A binder for this BTB domain-containing protein from Venturia inaequalis faces a chemically mixed site, where helices and neighboring loops place acidic and amide side chains among aromatic and aliphatic ones. Covering the nonpolar surface risks burying polar groups without partners. All structures and binding effects described here are computed, and none has been measured.

Target sequence: MEAELHVPSTEDLQNSAHVIVEIGPEKKPFNVVKWILCHHSDYFRKAFGFDGLEAKSNTITLEDVDETTFQHFLRYIYLQKLPFDVADWRKIDVGKLEEAARLFIFAEIYDLIELRRHCVQVFILAEQNGVWISSKGDLSILSLVFNNVPETSSLYRLLADIEVYKLTLETEEKTRMWIEAVPTSLVVRKLSLESDGDRDRRKGQVLYPCVYHEHDSYAHRENCPAEDKFF

The starting binder is a 118-residue nanobody: QVQLVETGGGLVQPGGSLKLSCAASGSIYRFPTVGWYRQAPGKQRELVATMALYGRINSEDSVKGRFTISRDNAKNTVYLQMNSLKPEDTAVYYCNARRDSSSSGEYWGQGTQVTVSS

Structure prediction before any mutation:
Amino acid sequence: MEAELHVPSTEDLQNSAHVIVEIGPEKKPFNVVKWILCHHSDYFRKAFGFDGLEAKSNTITLEDVDETTFQHFLRYIYLQKLPFDVADWRKIDVGKLEEAARLFIFAEIYDLIELRRHCVQVFILAEQNGVWISSKGDLSILSLVFNNVPETSSLYRLLADIEVYKLTLETEEKTRMWIEAVPTSLVVRKLSLESDGDRDRRKGQVLYPCVYHEHDSYAHRENCPAEDKFF
Amino acid sequence: QVQLVETGGGLVQPGGSLKLSCAASGSIYRFPTVGWYRQAPGKQRELVATMALYGRINSEDSVKGRFTISRDNAKNTVYLQMNSLKPEDTAVYYCNARRDSSSSGEYWGQGTQVTVSS
Repeated sequence: MEAELHVPSTEDLQNSAHVIVEIGPEKKPFNVVKWILCHHSDYFRKAFGFDGLEAKSNTITLEDVDETTFQHFLRYIYLQKLPFDVADWRKIDVGKLEEAARLFIFAEIYDLIELRRHCVQVFILAEQNGVWISSKGDLSILSLVFNNVPETSSLYRLLADIEVYKLTLETEEKTRMWIEAVPTSLVVRKLSLESDGDRDRRKGQVLYPCVYHEHDSYAHRENCPAEDKFF
Repeated sequence: QVQLVETGGGLVQPGGSLKLSCAASGSIYRFPTVGWYRQAPGKQRELVATMALYGRINSEDSVKGRFTISRDNAKNTVYLQMNSLKPEDTAVYYCNARRDSSSSGEYWGQGTQVTVSS
């Protein structure tokens, strides 16, 4: 699995030029290697590249991005690792899922498709291994995602499908809390499944990871290492 | 490219209320910061209220407790609820959406007039 890597030019490799990304309301400066940043994000590539005004200043300010999320992003682009990247999924907790959600939202805003894929995979693995946020009574991550990404986004679709097809609401109190935490459209979807004569077939619905990985070709999907983990 | 269109302005008596709407032509999810600014005749444009990533709100002191910014992402719309209006609130109100501090990451509406007078 890979997005097609943009090979840096000879000039990029010889001139390890940096840009400054200022983070948060205090504008904390981060020096970032320009070609690496631009390789991972079409947004930053355009901002610092051909027609971007920031190409002359080599500085951009992301006043509303938190430092922890940006540090996770930098670790990802330099090291190809996330702090919640799951060699040992049994150590995934709600805090790590919240960090992954915030990083996904960042990746959605700044056009980081590979980072979105990795963040979505964390949630897929959490579901596969019984680490599910709504069954543990912490609905804040659902609200965070549903309020901050479009319903067409991969993570929105994943969480919506899990909540609709896999979640069992055990008590009236949990049901009330859930209804308040999710979009009305999801409540309607879930009620429609429960009233449907084919309910048993839908309870057996299998969620396939590659539905949520944003594959852009058949070959990209066929080379995805995660496909077998979700059957 | 996003277009922002404000509606809901008008003439209102002191103490009254108005609700401004800002409809976006594209997904406002891509803008961590949305906000409202205003410009009275002969004055500089000033901040009224912003809503940042994850819902943090920042408001000008003179409108705190009276004006409330909100967003409805399903409708691609930003709102400003204005209560207890004063003549000093008379201005053209502008909607703003921002991905970063640069000019290429920021969009403005054309504005809607709010007039508070007896």

Residues are numbered sequentially along each chain, not by an antibody scheme. Each mutant is built on, and compared with, the best design so far, called the working design.

## Mutant 1: position 100

The CDR3 edit D100→S ranks better and is carried forward. The starting nanobody has no reliably modelled binding position, whereas the mutant docks with S100 hydrogen-bonded to target Y43 and resting against I60. Removing a negative charge plausibly eases the approach to an acidic surface.

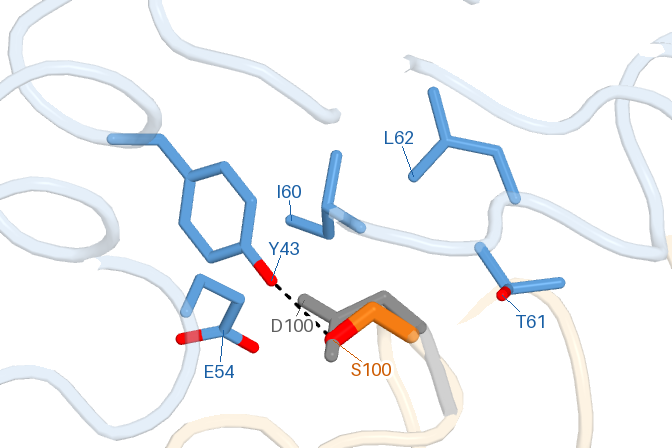
D100→S near target Y43, I60 and T61, with the old side chain in gray, the new one in orange and target residues in blue. Each close-up shows one of several predicted models, with close polar atoms joined by dashes; a bond that most other predictions lack is treated as absent in the text.

## Mutant 2: position 101

With S101→Y in CDR3, predicted binding is far weaker. S101 lies against target T61 and shares a backbone-to-backbone hydrogen bond with it, but the mutant cannot be placed with confidence. The ring may not fit the loop as it is arranged here.

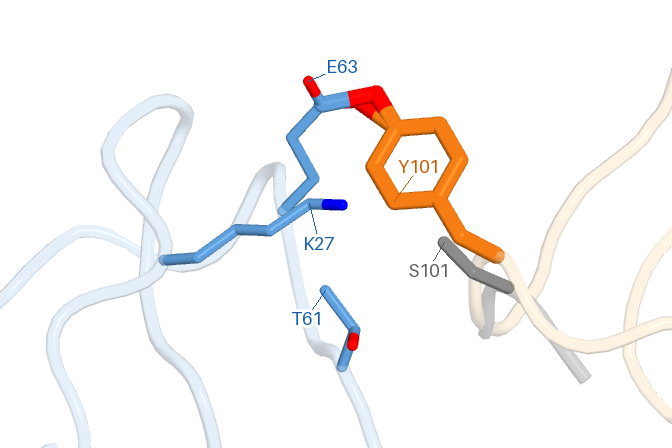
S101→Y with target K27, T61 and E63.

## Mutant 3: position 54

Y54→E in CDR2 brings a large predicted loss. The tyrosine nestles among target R102, I105, L144 and N148, and with glutamate the modelled complex becomes uncertain. Although a carboxylate could in principle pair with R102, this partly nonpolar patch seems to need a broad ring.

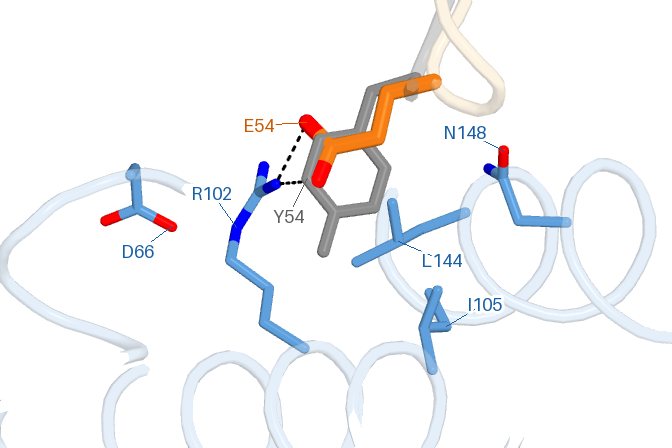
Y54→E with target R102, I105, L144 and N148.

## Mutant 4: position 33

The CDR1 edit T33→F ranks far worse. The threonine hydrogen-bonds to target D64, while the mutant finds no dependable binding mode. Phenylalanine removes the hydroxyl and adds considerable bulk, which may crowd the binder's loops or the target.

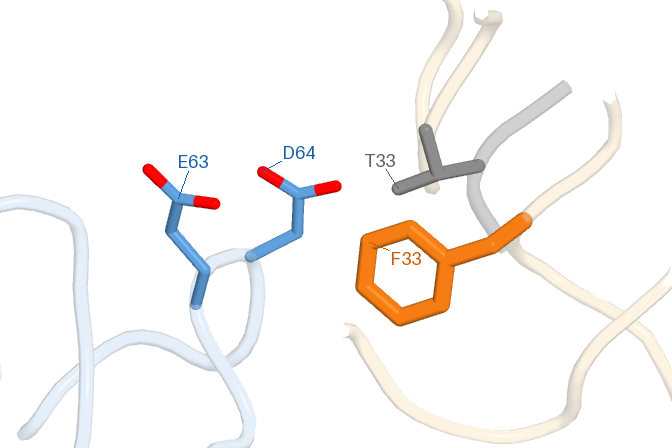
T33→F with target E63 and D64.

## Mutant 5: position 99

R99→L in CDR3 is expected to hurt severely. R99 lies against target Y43, hydrogen-bonds to the I109 backbone, bonds to Y110 through its own backbone and forms a salt bridge with D111. Leucine offers neither the charge nor the side-chain donors, which probably explains why the docking becomes unreliable.

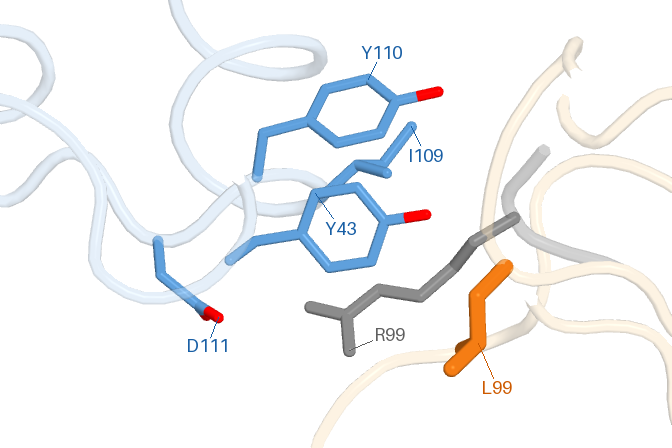
R99→L, with the mutant laid onto the earlier pose, beside target Y43, I109, Y110 and D111.

## Mutant 6: positions 29 and 99

Y29→F in CDR1 with R99→V in CDR3 underperforms by a wide margin in silico. No credible complex remains to replace one in which Y29 covers target N148, V149 and P150 and R99 pairs with D111. Given the leucine result, losing the arginine could suffice, so the effect of F29 is unresolved.

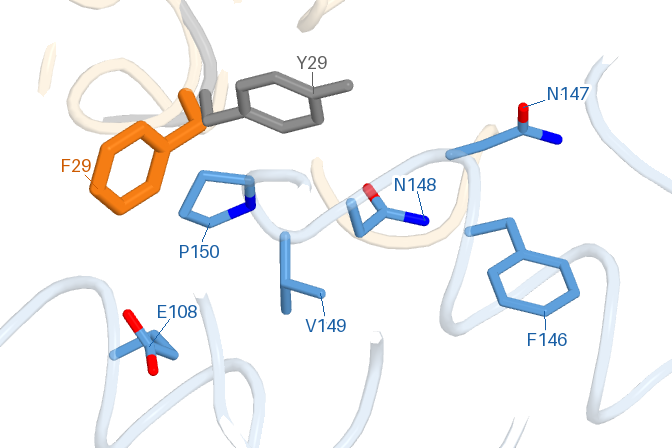
Y29→F with target N148, V149 and P150.

## Mutant 7: positions 54, 100 and 101

Combining Y54→D, S100→V and S101→Q gives a large predicted loss. The edits remove the ring beside target I105 and L144, remove the hydroxyl at position 100 near Y43, and lengthen the residue facing T61. The binder's placement becomes doubtful. The result echoes Y54→E, but no single edit can be blamed.

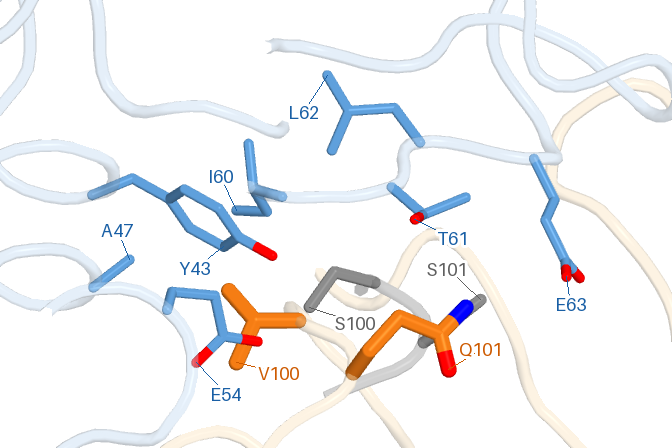
S100→V and S101→Q with target Y43, I60 and T61.

## Mutant 8: position 29

Predicted binding is weaker with Y29→N. The asparagine still touches target V149 and P150 and adds a hydrogen bond to the V149 backbone, but the tyrosine's contact with N148 is gone. The new bond apparently does not repay the loss of the ring's surface.

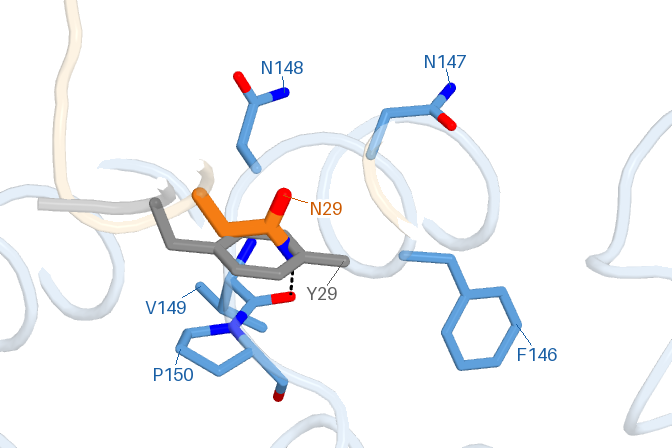
Y29→N with target N148, V149 and P150.

## Mutant 9: position 30

R30→K in CDR1 yields a predicted gain and enters the working design. The arginine only grazes target I109 and D111. Lysine lies along I109, hydrogen-bonds to the E108 backbone and forms a salt bridge with D111. The charge is unchanged, so its more compact tip probably fits better.

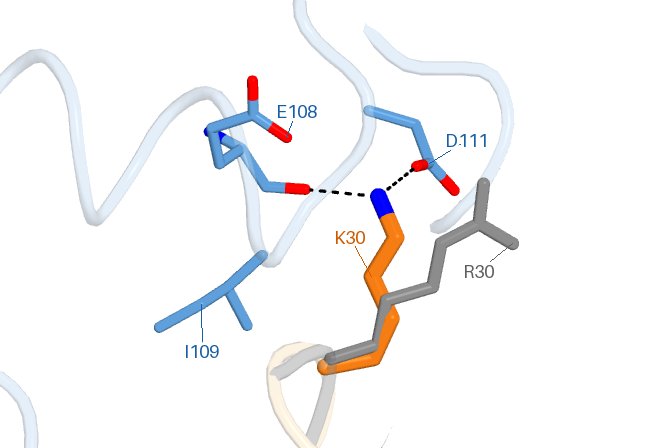
R30→K with target E108, I109 and D111.

## Mutant 10: positions 100 and 101

S100→G with S101→Y outperforms the working design in silico, and both edits are kept. The binder shifts on the target. G100 gives up the hydrogen bond to target Y43 and only brushes the surface. Y101 exchanges the serine's bonds to T61 and E63 for a bed formed by Y43, K46, A47 and E54.

Elsewhere, binder A52 meets target D64, A74 meets E151, and Y54 hydrogen-bonds to the R102 backbone. Binder Y29 leaves N148 and V149, and binder R98 loses its salt bridge with E63.

The same tyrosine fares badly in mutant 2, so context matters. Glycine may give the loop the freedom to seat the ring, although K30 also distinguishes the two backgrounds.

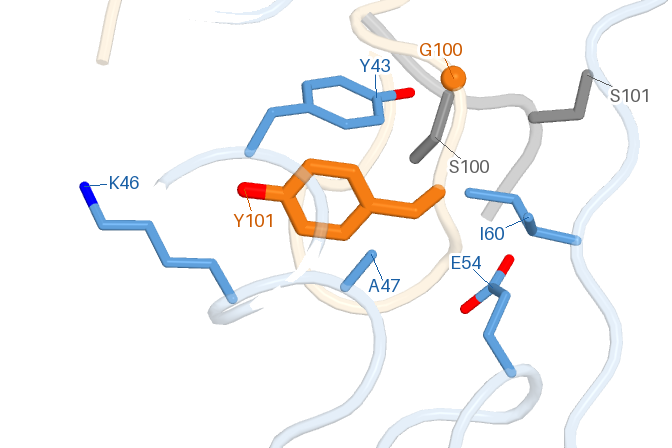
S100→G and S101→Y, with the old binder laid onto the new pose, beside target Y43, K46, A47 and E54.

## Mutant 11: positions 29, 33 and 102

Y29→H, T33→P and S102→L together rank better and become the working design. H29 keeps the contact with target P150 and adds packing and a hydrogen bond to E108. P33 has no persistent target contact, where the threonine by now only skims D64, suggesting that bulk is the larger problem with F33. L102 trades the serine's hydrogen bonds to target L53 and E54 for packing against Y43, A47 and E54.

Binder Y101 leaves Y43 and now sits by target L62, E63 and D64. Binder L53 reaches D64, and the G55 backbone bonds to N148. K30 rests against E108 instead of bonding to its backbone, and A74 loses E151. The gain cannot be assigned to any one edit.

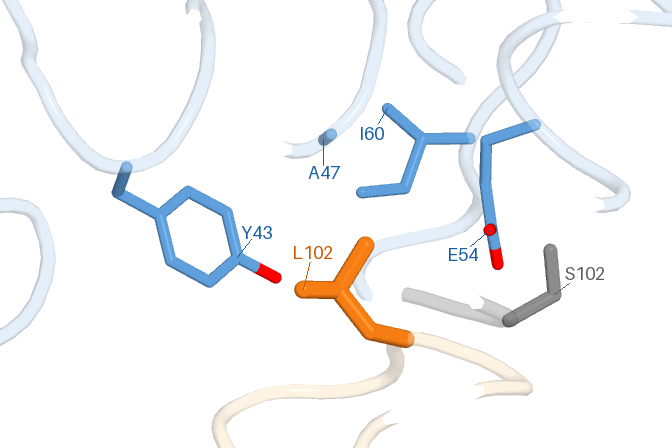
S102→L, with the old binder laid onto the new pose, beside target Y43, A47 and E54.

## Mutant 12: positions 29 and 101

For H29→F with Y101→R, predicted binding is much weaker. Phenylalanine cannot reproduce the histidine's hydrogen bond to target E108, and arginine replaces a ring that lies along L62, E63 and D64. Despite adding positive charge near acidic residues, the mutant has no convincing docked position. Either edit could be responsible.

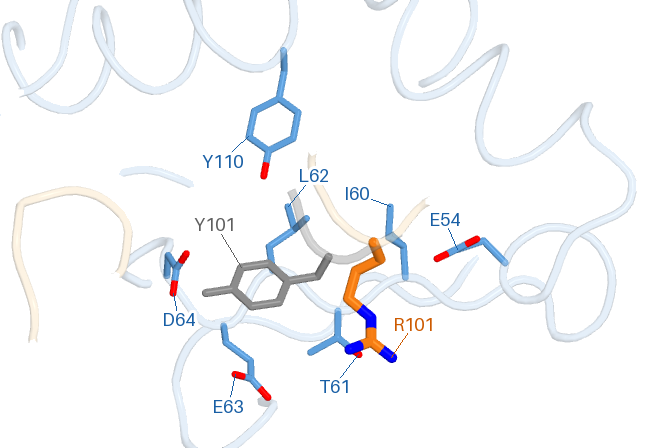
Y101→R with target L62, E63 and D64.

## Mutant 13: positions 54, 101 and 103

The set Y54→G, Y101→N and S103→I ranks far worse. It strips the rings from the target's R102/I105/L144 patch and L62–D64 stretch, and replaces a serine that hydrogen-bonds to E54. The complex is no longer modelled reliably, and the individual costs cannot be separated.

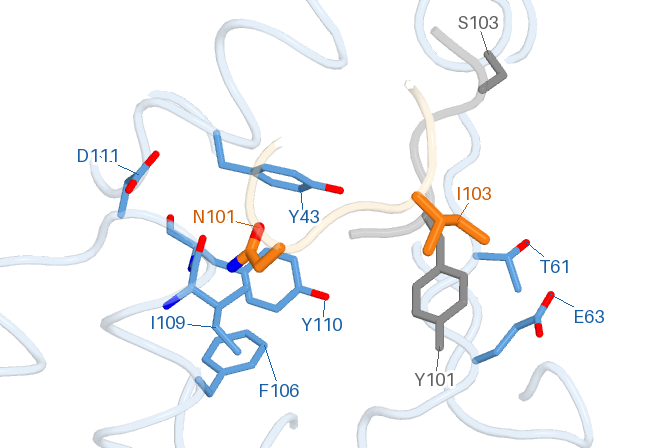
Y101→N and S103→I, with the mutant laid onto the earlier pose, beside target Y43, T61 and E63.

## Mutant 14: position 101

Y101→F produces a large predicted loss. The tyrosine both covers target L62, E63 and D64 and hydrogen-bonds to D64. Deleting only its hydroxyl leaves the binding mode uncertain, which suggests that a ring in this acidic setting needs a polar partner for the carboxylate.

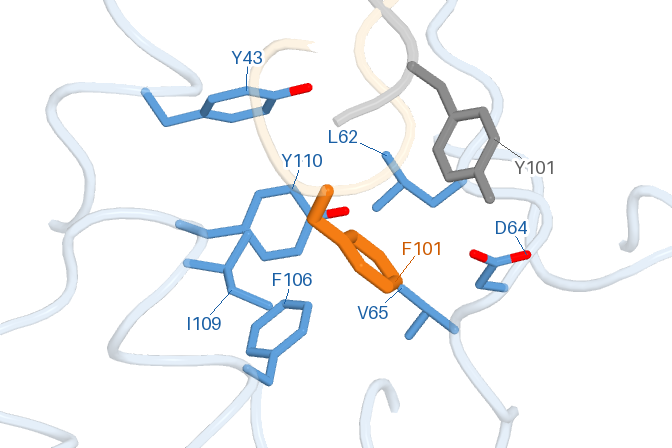
Y101→F, with the mutant laid onto the earlier pose, beside target L62, D64 and V65.

## What the predictions favor

The best design overall is mutant 11, which ranks far better than the start and has a confidently predicted interface. It carries Y29→H, R30→K, T33→P, D100→G (by way of serine), S101→Y and S102→L.

Final sequence: QVQLVETGGGLVQPGGSLKLSCAASGSIHKFPPVGWYRQAPGKQRELVATMALYGRINSEDSVKGRFTISRDNAKNTVYLQMNSLKPEDTAVYYCNARRGYLSSGEYWGQGTQVTVSS

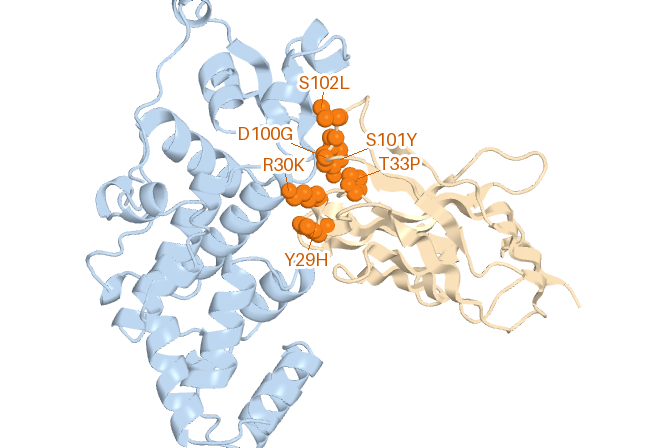
The final complex, with the target in pale blue, the binder in pale orange and side chains that differ from the start as orange spheres.

Single edits give the clearest guidance. The predictions favor binder Y54 against target R102, I105 and L144, R99 and K30 paired with D111, and Y101 with its hydroxyl available to D64.

Combined edits support a polar ring at binder position 29 beside target E108 and P150, a compact residue at 33, glycine at 100, and leucine at 102 against Y43 and A47. Other modelled contacts are not tested individually. Binder P32 and L53 cover target I109, R56 pairs with D64, S103 bonds to E54, and framework R71 and N73 bond to the N147 backbone.

The predictions disfavor acidic residues at binder positions 54 and 100, an aliphatic replacement for R99, asparagine at 29, a bulky ring at 33 and phenylalanine at 101. They favor covering the nonpolar patches while supplying the neighboring carboxylates with donors or well-placed positive charges.